Tuning a minibinder to a bacterial sigma factor

The surface covered by this binder runs across several helices of the target and onto an adjoining loop, mixing hydrophobic side chains with acidic and other polar ones. The target is a sigma-70 family RNA polymerase sigma factor from a Saprospiraceae bacterium, possibly just one domain of it, and the binder has 64 residues. Every structure and outcome described here was computed, and none was measured in an experiment.

Target sequence: MKPEELEALDLLRQEFKLEFAADPDLNQIIEQLADQVAYYLEHKPDLLFSYFYRMDIDEQDVAHVLNFPQEEPVNILLAKMIFYRQVARAQTKLHYRQSPIEWDFQDDPYSS

Starting binder: MRLSRNYLPNMSPESQLRIFVQVGLRFGYRPEDFDRLGEAWDLEPEDVAELKRAYEAELARRAQ

Each mutant was made from, and compared with, the best design up to that point, called the reference. The starting binder was the first reference.

1. The first mutant changed binder Gln22 to Glu and Arg26 to Gln. In the binder's first helix, Gln22 lay against target Pro45, while Arg26 touched Phe49 and formed a salt bridge with Glu59. The mutant was expected to be a much weaker binder and was dropped. It had no reliable placement on the target. Adding negative charge and removing positive charge probably suited this acidic surface poorly, though the two effects could not be separated.

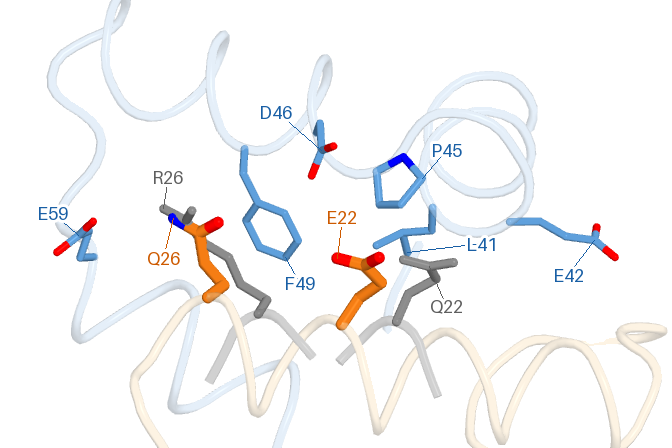
Gln22 to Glu and Arg26 to Gln near target Pro45, Asp46, Phe49 and Glu59, with old side chains gray, new ones orange and target residues blue. Dashes in these pictures mark polar contacts in a single prediction; the text goes by what most predictions agree on, which may be fewer bonds.

2. Binder Val23, which rested on target Leu66 from the first helix, was changed to Leu. This came out behind in the prediction, so Val stayed. Leu23 still touched Leu66, and binder Tyr7 gained a hydrogen bond to that residue's backbone. The contacts did not explain the loss, although the longer side chain may have fitted less comfortably.

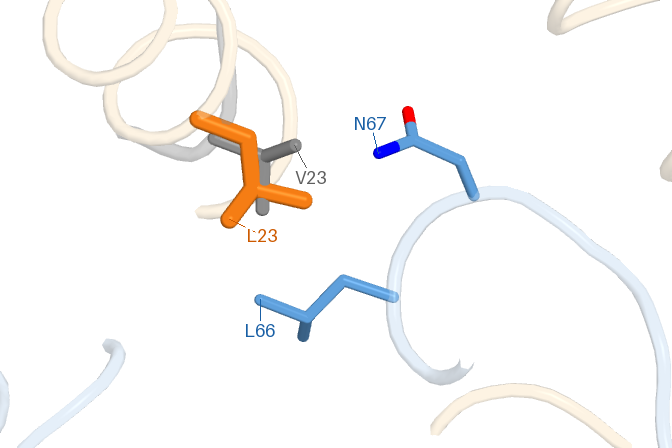
Val23 to Leu, beside target Leu66 and Asn67.

3. Pro9, in the binder's opening loop, touched target Pro73 and was changed to Arg. The modelled interaction got stronger, and this mutant became the reference. Arg9 kept the Pro73 contact, reached Ile76 and formed a salt bridge with Glu31, while its backbone hydrogen-bonded to Asn75. Proline has a constrained backbone with no amide hydrogen, so replacing it may have let the loop settle more closely against the target.

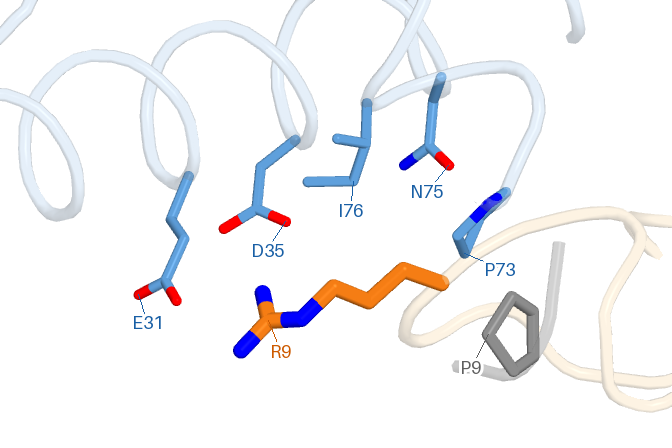
Pro9 to Arg, with target Glu31, Pro73, Asn75 and Ile76.

4. Binder Arg9, with its salt bridge to target Glu31 and contacts along Pro73, Asn75 and Ile76, was changed to Glu. Predicted binding was essentially unchanged, and Arg was retained. Glu9 lost the salt bridge but preserved the packing on Pro73 and Ile76 and the backbone hydrogen bond to Asn75. These shared features therefore seemed to matter more than charge.

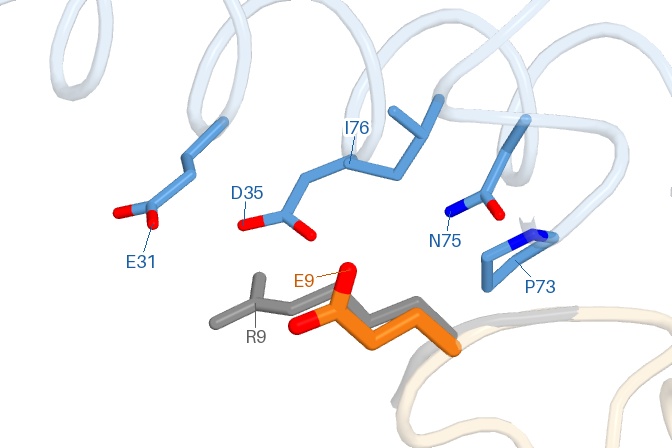
Arg9 to Glu, with target Glu31, Pro73, Asn75 and Ile76.

5. Binder Tyr7 was changed to Ile, together with Phe27 to Met. Tyr7 lay on target Val74, their backbones hydrogen-bonded, and Phe27 in the first helix covered Ala63, Leu66 and Asn67. The pair was computed to be strongly unfavorable and was discarded. Ile7 kept the hydrogen bond without the packing, and Met27 touched Phe49 and Ala63 but left Leu66 and Asn67. Losing either broad aromatic ring could have been responsible.

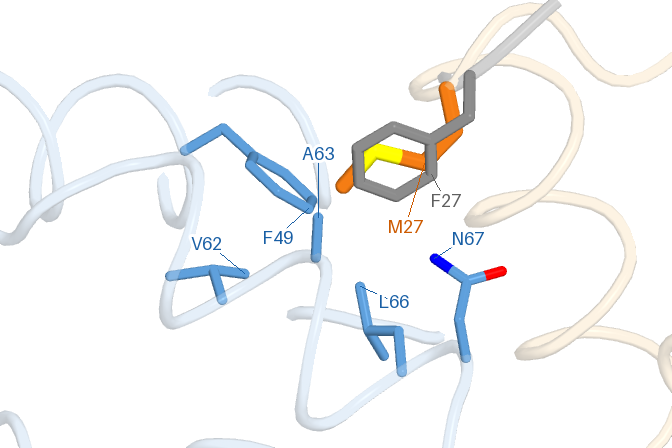
Phe27 to Met, among target Phe49, Ala63, Leu66 and Asn67.

6. This mutant combined binder Ile19 to Tyr with Tyr29 to Thr. Ile19 sat against target Leu41 and Glu42, and Tyr29, in the loop after the first helix, hydrogen-bonded to Asn67. The changes were predicted to impair binding severely, and neither was kept. No dependable binding position emerged. Crowding at position 19 and lost reach at position 29 were both plausible causes.

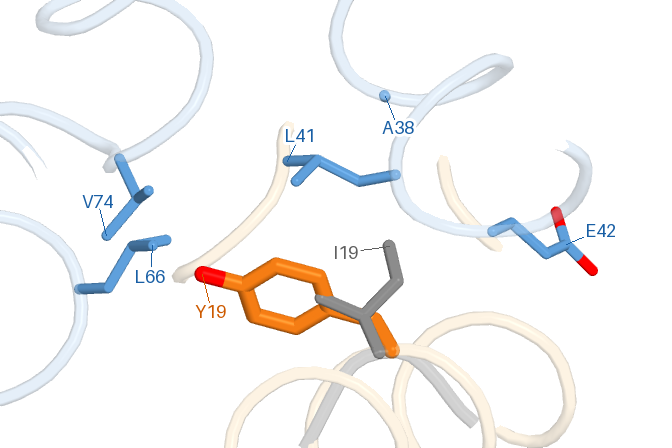
Ile19 to Tyr, near target Ala38, Leu41 and Glu42.

7. Binder Tyr29 was changed to Phe, removing the hydroxyl from the residue that hydrogen-bonded to target Asn67. The mutant was expected to be a weaker binder, so Tyr remained. Phe29 only grazed Asn67. Because the ring was otherwise the same, the hydroxyl's hydrogen bond was probably what made this position useful.

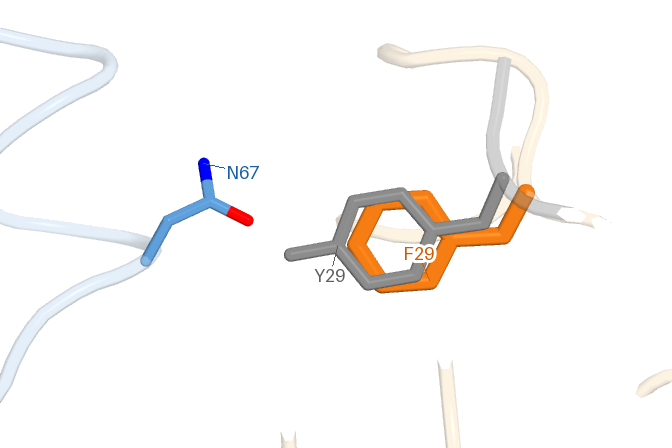
Tyr29 to Phe, beside target Asn67.

8. Trp41, in the binder's second helix, lay against target Phe68, Pro69 and Val74 and was changed to Phe. The prediction came out about level, leaving the reference in place. Phe41 held on to Phe68 and Pro69 and touched Asn67 instead of Val74. A smaller aromatic ring apparently covered this loop well enough.

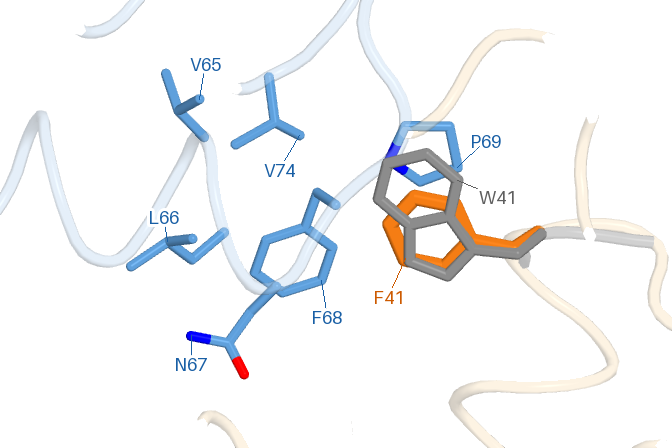
Trp41 to Phe, with target Asn67, Phe68, Pro69 and Val74.

9. Binder Arg26 was changed to Glu and Phe27 to Leu. In this reference, Arg26 touched only target Phe49, while Phe27 covered Ala63, Leu66 and Asn67. The mutant came out far behind in the prediction and was set aside. Its position on the target was uncertain, so no new contacts could be trusted. Negative charge near target Asp46, a smaller side chain over Leu66, or both might have unsettled the helix's fit.

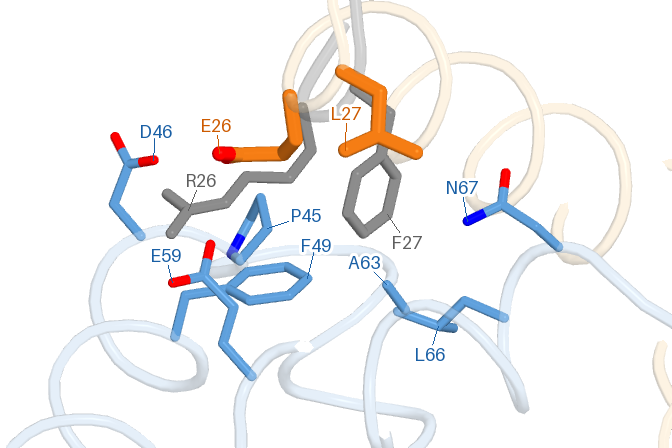
Arg26 to Glu and Phe27 to Leu, overlaid on the reference pose, near target Asp46, Phe49, Ala63 and Leu66.

10. Binder Arg26, the neighbor of target Phe49, was next changed to Glu alone. This was computed to be unfavorable, and Arg stayed. Glu26 still touched Phe49 but brought its carboxylate close to that of target Asp46, suggesting repulsion. The loss was smaller than in mutant 9, which implied that Phe27 to Leu had added to the damage there.

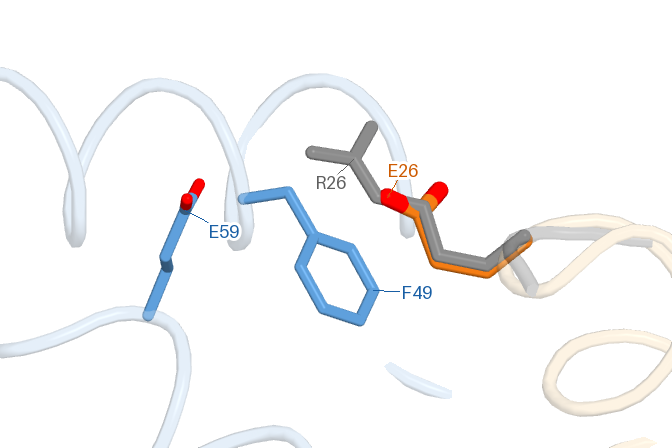
Arg26 to Glu, with target Phe49 and Glu59.

11. Binder Tyr29, the hydrogen-bond partner of target Asn67, was changed to Thr on its own. The modelled interaction got much weaker, and the change was rejected. Thr29 made no lasting contact with the target, although binder Phe27 picked up Phe49. Threonine also has a hydroxyl, but probably held it too near the backbone to reach Asn67. This change alone could have accounted for the predicted loss in mutant 6.

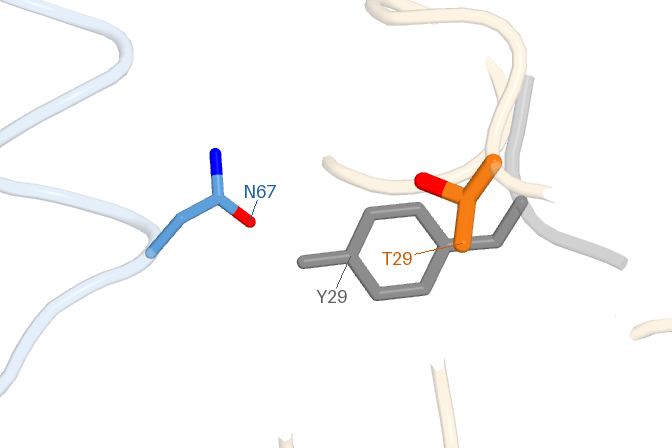
Tyr29 to Thr, with target Asn67.

12. Binder Tyr7 was changed to Phe and Ala40 to Arg. Tyr7 had both packing and a backbone hydrogen bond with target Val74, and Ala40 in the second helix touched Pro69. Together the changes were predicted to improve binding, and both entered the reference. Phe7 preserved the Val74 interactions, while Arg40 lay along Phe68 and Pro69 and hydrogen-bonded to the backbone of Asn67. The added contacts made Arg40 the likelier contributor, but neither change was tested alone.

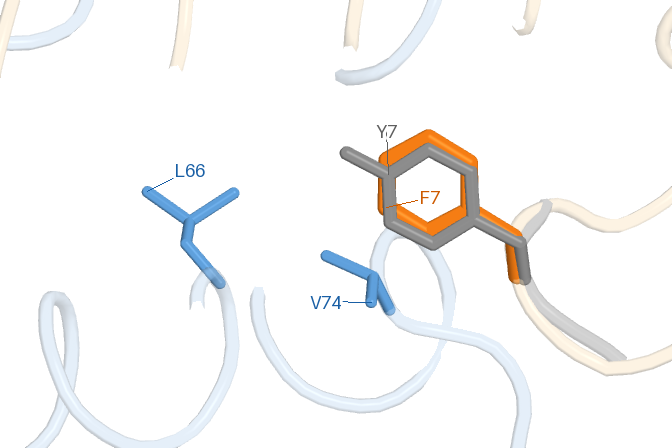
Tyr7 to Phe, beside target Leu66 and Val74.

13. Binder Tyr29, still hydrogen-bonded to target Asn67, was changed to Trp. This mutant was expected to be a far weaker binder and went no further. Trp29 touched Asn67 without the hydrogen bond. Binder Phe27 traded Leu66 and Asn67 for Phe49 and Glu59, Arg26 formed a salt bridge with Glu59, and Trp41 lost Phe68. The bulkier ring seemed both to miss the polar contact and to disturb the surrounding packing.

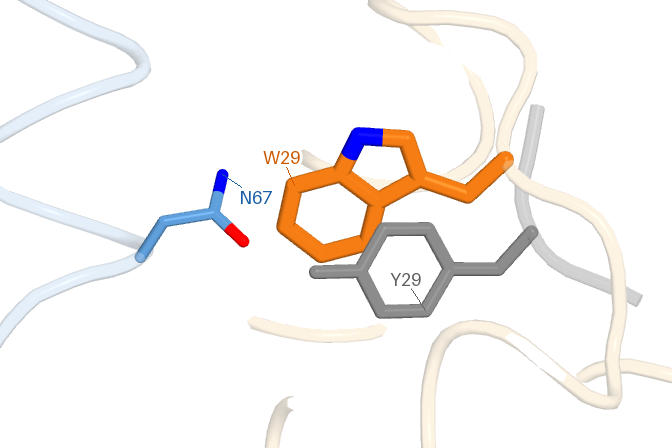
Tyr29 to Trp, beside target Asn67.

14. Leu37, in the binder's second helix, had no consistent contact with the target and was changed to Val. The mutant came out ahead in the prediction and became the reference. Val37 made no consistent contact either, so the interface offered no direct explanation. An adjustment of the binder's own packing was one possibility.

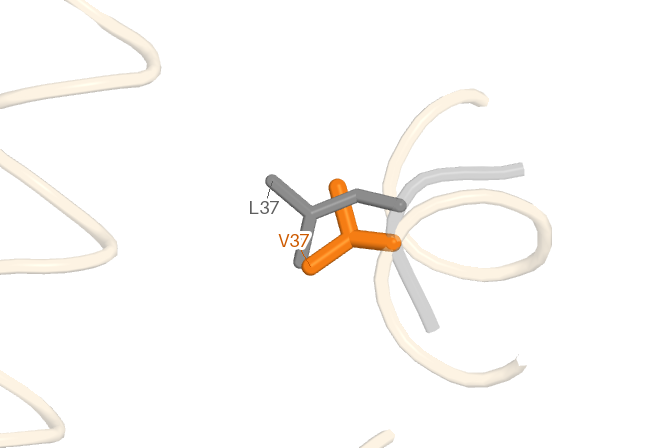
Leu37 to Val, with no target residue near enough to be drawn.

15. In the binder's opening loop, Phe7 was changed to Glu and Leu8 to Phe. Phe7 rested on target Val74 and hydrogen-bonded to its backbone, and Leu8 touched Asn75. The combination was computed to be highly unfavorable and was not kept. The binder could not be placed with confidence. A carboxylate would be a poor partner for hydrophobic Val74, but the larger ring at position 8 might also have interfered.

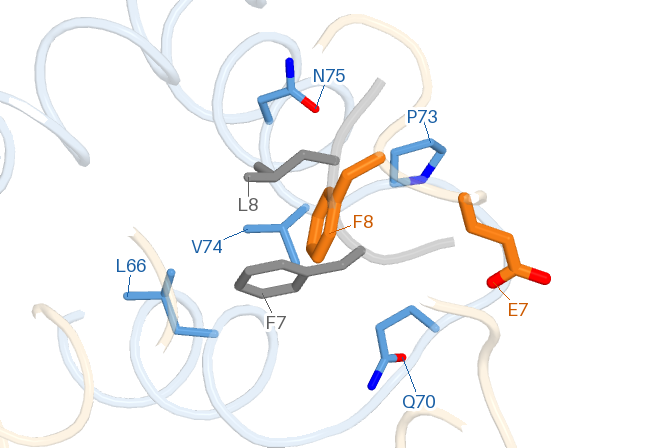
Phe7 to Glu and Leu8 to Phe, overlaid on the reference pose, near target Pro73, Val74 and Asn75.

16. Binder Ile19, which now nestled against target Ala38, Leu41 and Glu42, was changed to Glu. The change was predicted to impair binding greatly, so Ile remained. No convincing arrangement of the complex was found. Glu would have put a charge against hydrophobic side chains and next to another glutamate, probably paying for both burial and repulsion.

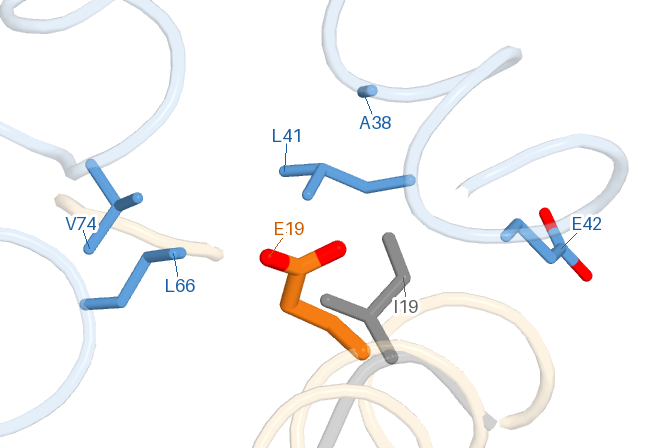
Ile19 to Glu, overlaid on the reference pose, near target Ala38, Leu41 and Glu42.

17. Arg18, in the binder's first helix, lay against target Glu42 and formed a salt bridge with it. It was changed to Pro. The modelled interaction became far weaker, and the mutant was discarded. The binder adopted a different pose, with Pro18 making no stable target contact. Proline removed the charge and also tends to disrupt helices, so the loss could not be assigned to the salt bridge alone.

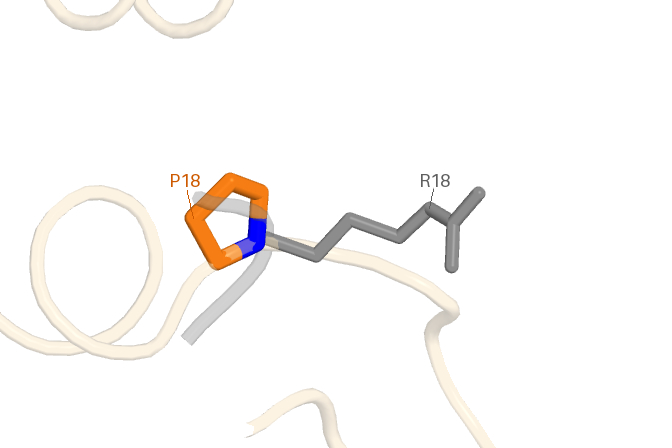
Arg18 to Pro, with the reference overlaid on the mutant's pose and no target residue near enough to be drawn.

18. Binder Arg9, which contacted target Glu31, Pro73, Asn75 and Ile76, was changed to Asp. Predicted binding stayed about the same, and the reference kept Arg. Like Glu before it, Asp9 gave up the salt bridge while retaining the Pro73 and Ile76 packing and the backbone hydrogen bond to Asn75. Binder Asn10 also gained a hydrogen bond to target Asp35. Charge at position 9 again appeared secondary.

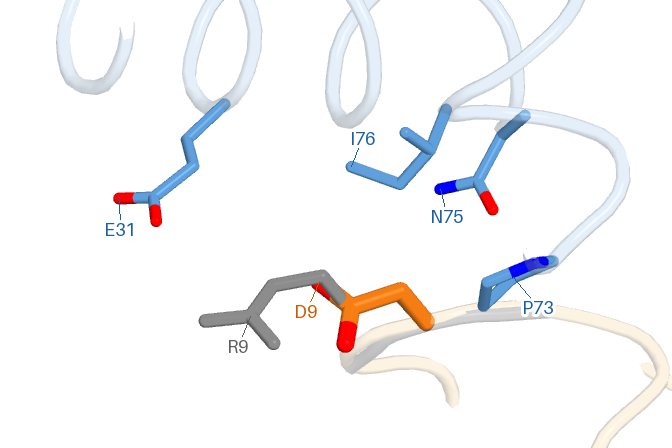
Arg9 to Asp, with target Glu31, Pro73, Asn75 and Ile76.

The best design overall was mutant 14, which carried Tyr7 to Phe, Pro9 to Arg, Leu37 to Val and Ala40 to Arg. It was expected to be a much stronger binder than the starting design, and its interface was predicted with confidence.

Final binder: MRLSRNFLRNMSPESQLRIFVQVGLRFGYRPEDFDRVGERWDLEPEDVAELKRAYEAELARRAQ

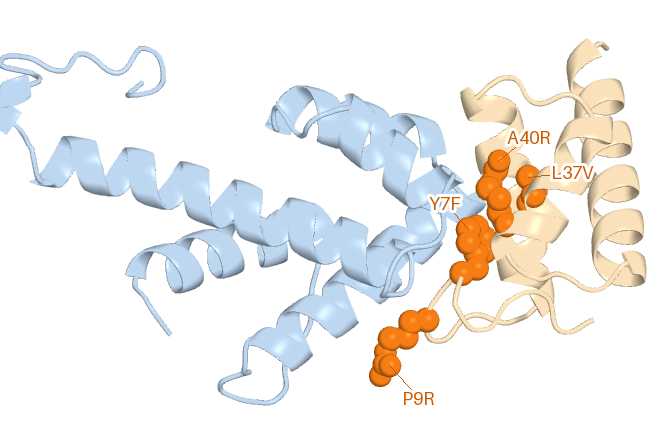
The whole final complex, with the target pale blue, the binder pale orange and side chains that differ from the start as orange spheres.

Against this target, the predictions favored hydrophobic packing along the binder's first helix: Ile19 against target Ala38, Leu41 and Glu42, Val23 rather than Leu on Leu66, and Phe27 over Ala63, Leu66 and Asn67. The evidence for Phe27 came only from paired changes. Arg18 and Arg26 suited the acidic surface nearby. Position 29 was demanding, with Tyr apparently supplying the right reach and hydroxyl for target Asn67.

Around the target's loop, the preferred designs had an aromatic ring at binder position 7 on Val74 and a residue at position 9 that touched Ile76 and made a backbone hydrogen bond to Asn75. Arg, Glu and Asp all served there. Trp or Phe at position 41 covered target Phe68 and Pro69, joined by Arg40, which was favored together with Phe7. Val37 helped for reasons the contacts did not reveal.

The predictions argued against acidic side chains at binder positions 19 and 26, proline at 9 or 18, and Phe, Thr or Trp at 29. Less conclusively, they also disfavored Glu at 22 and giving up the aromatic rings at 7 and 27.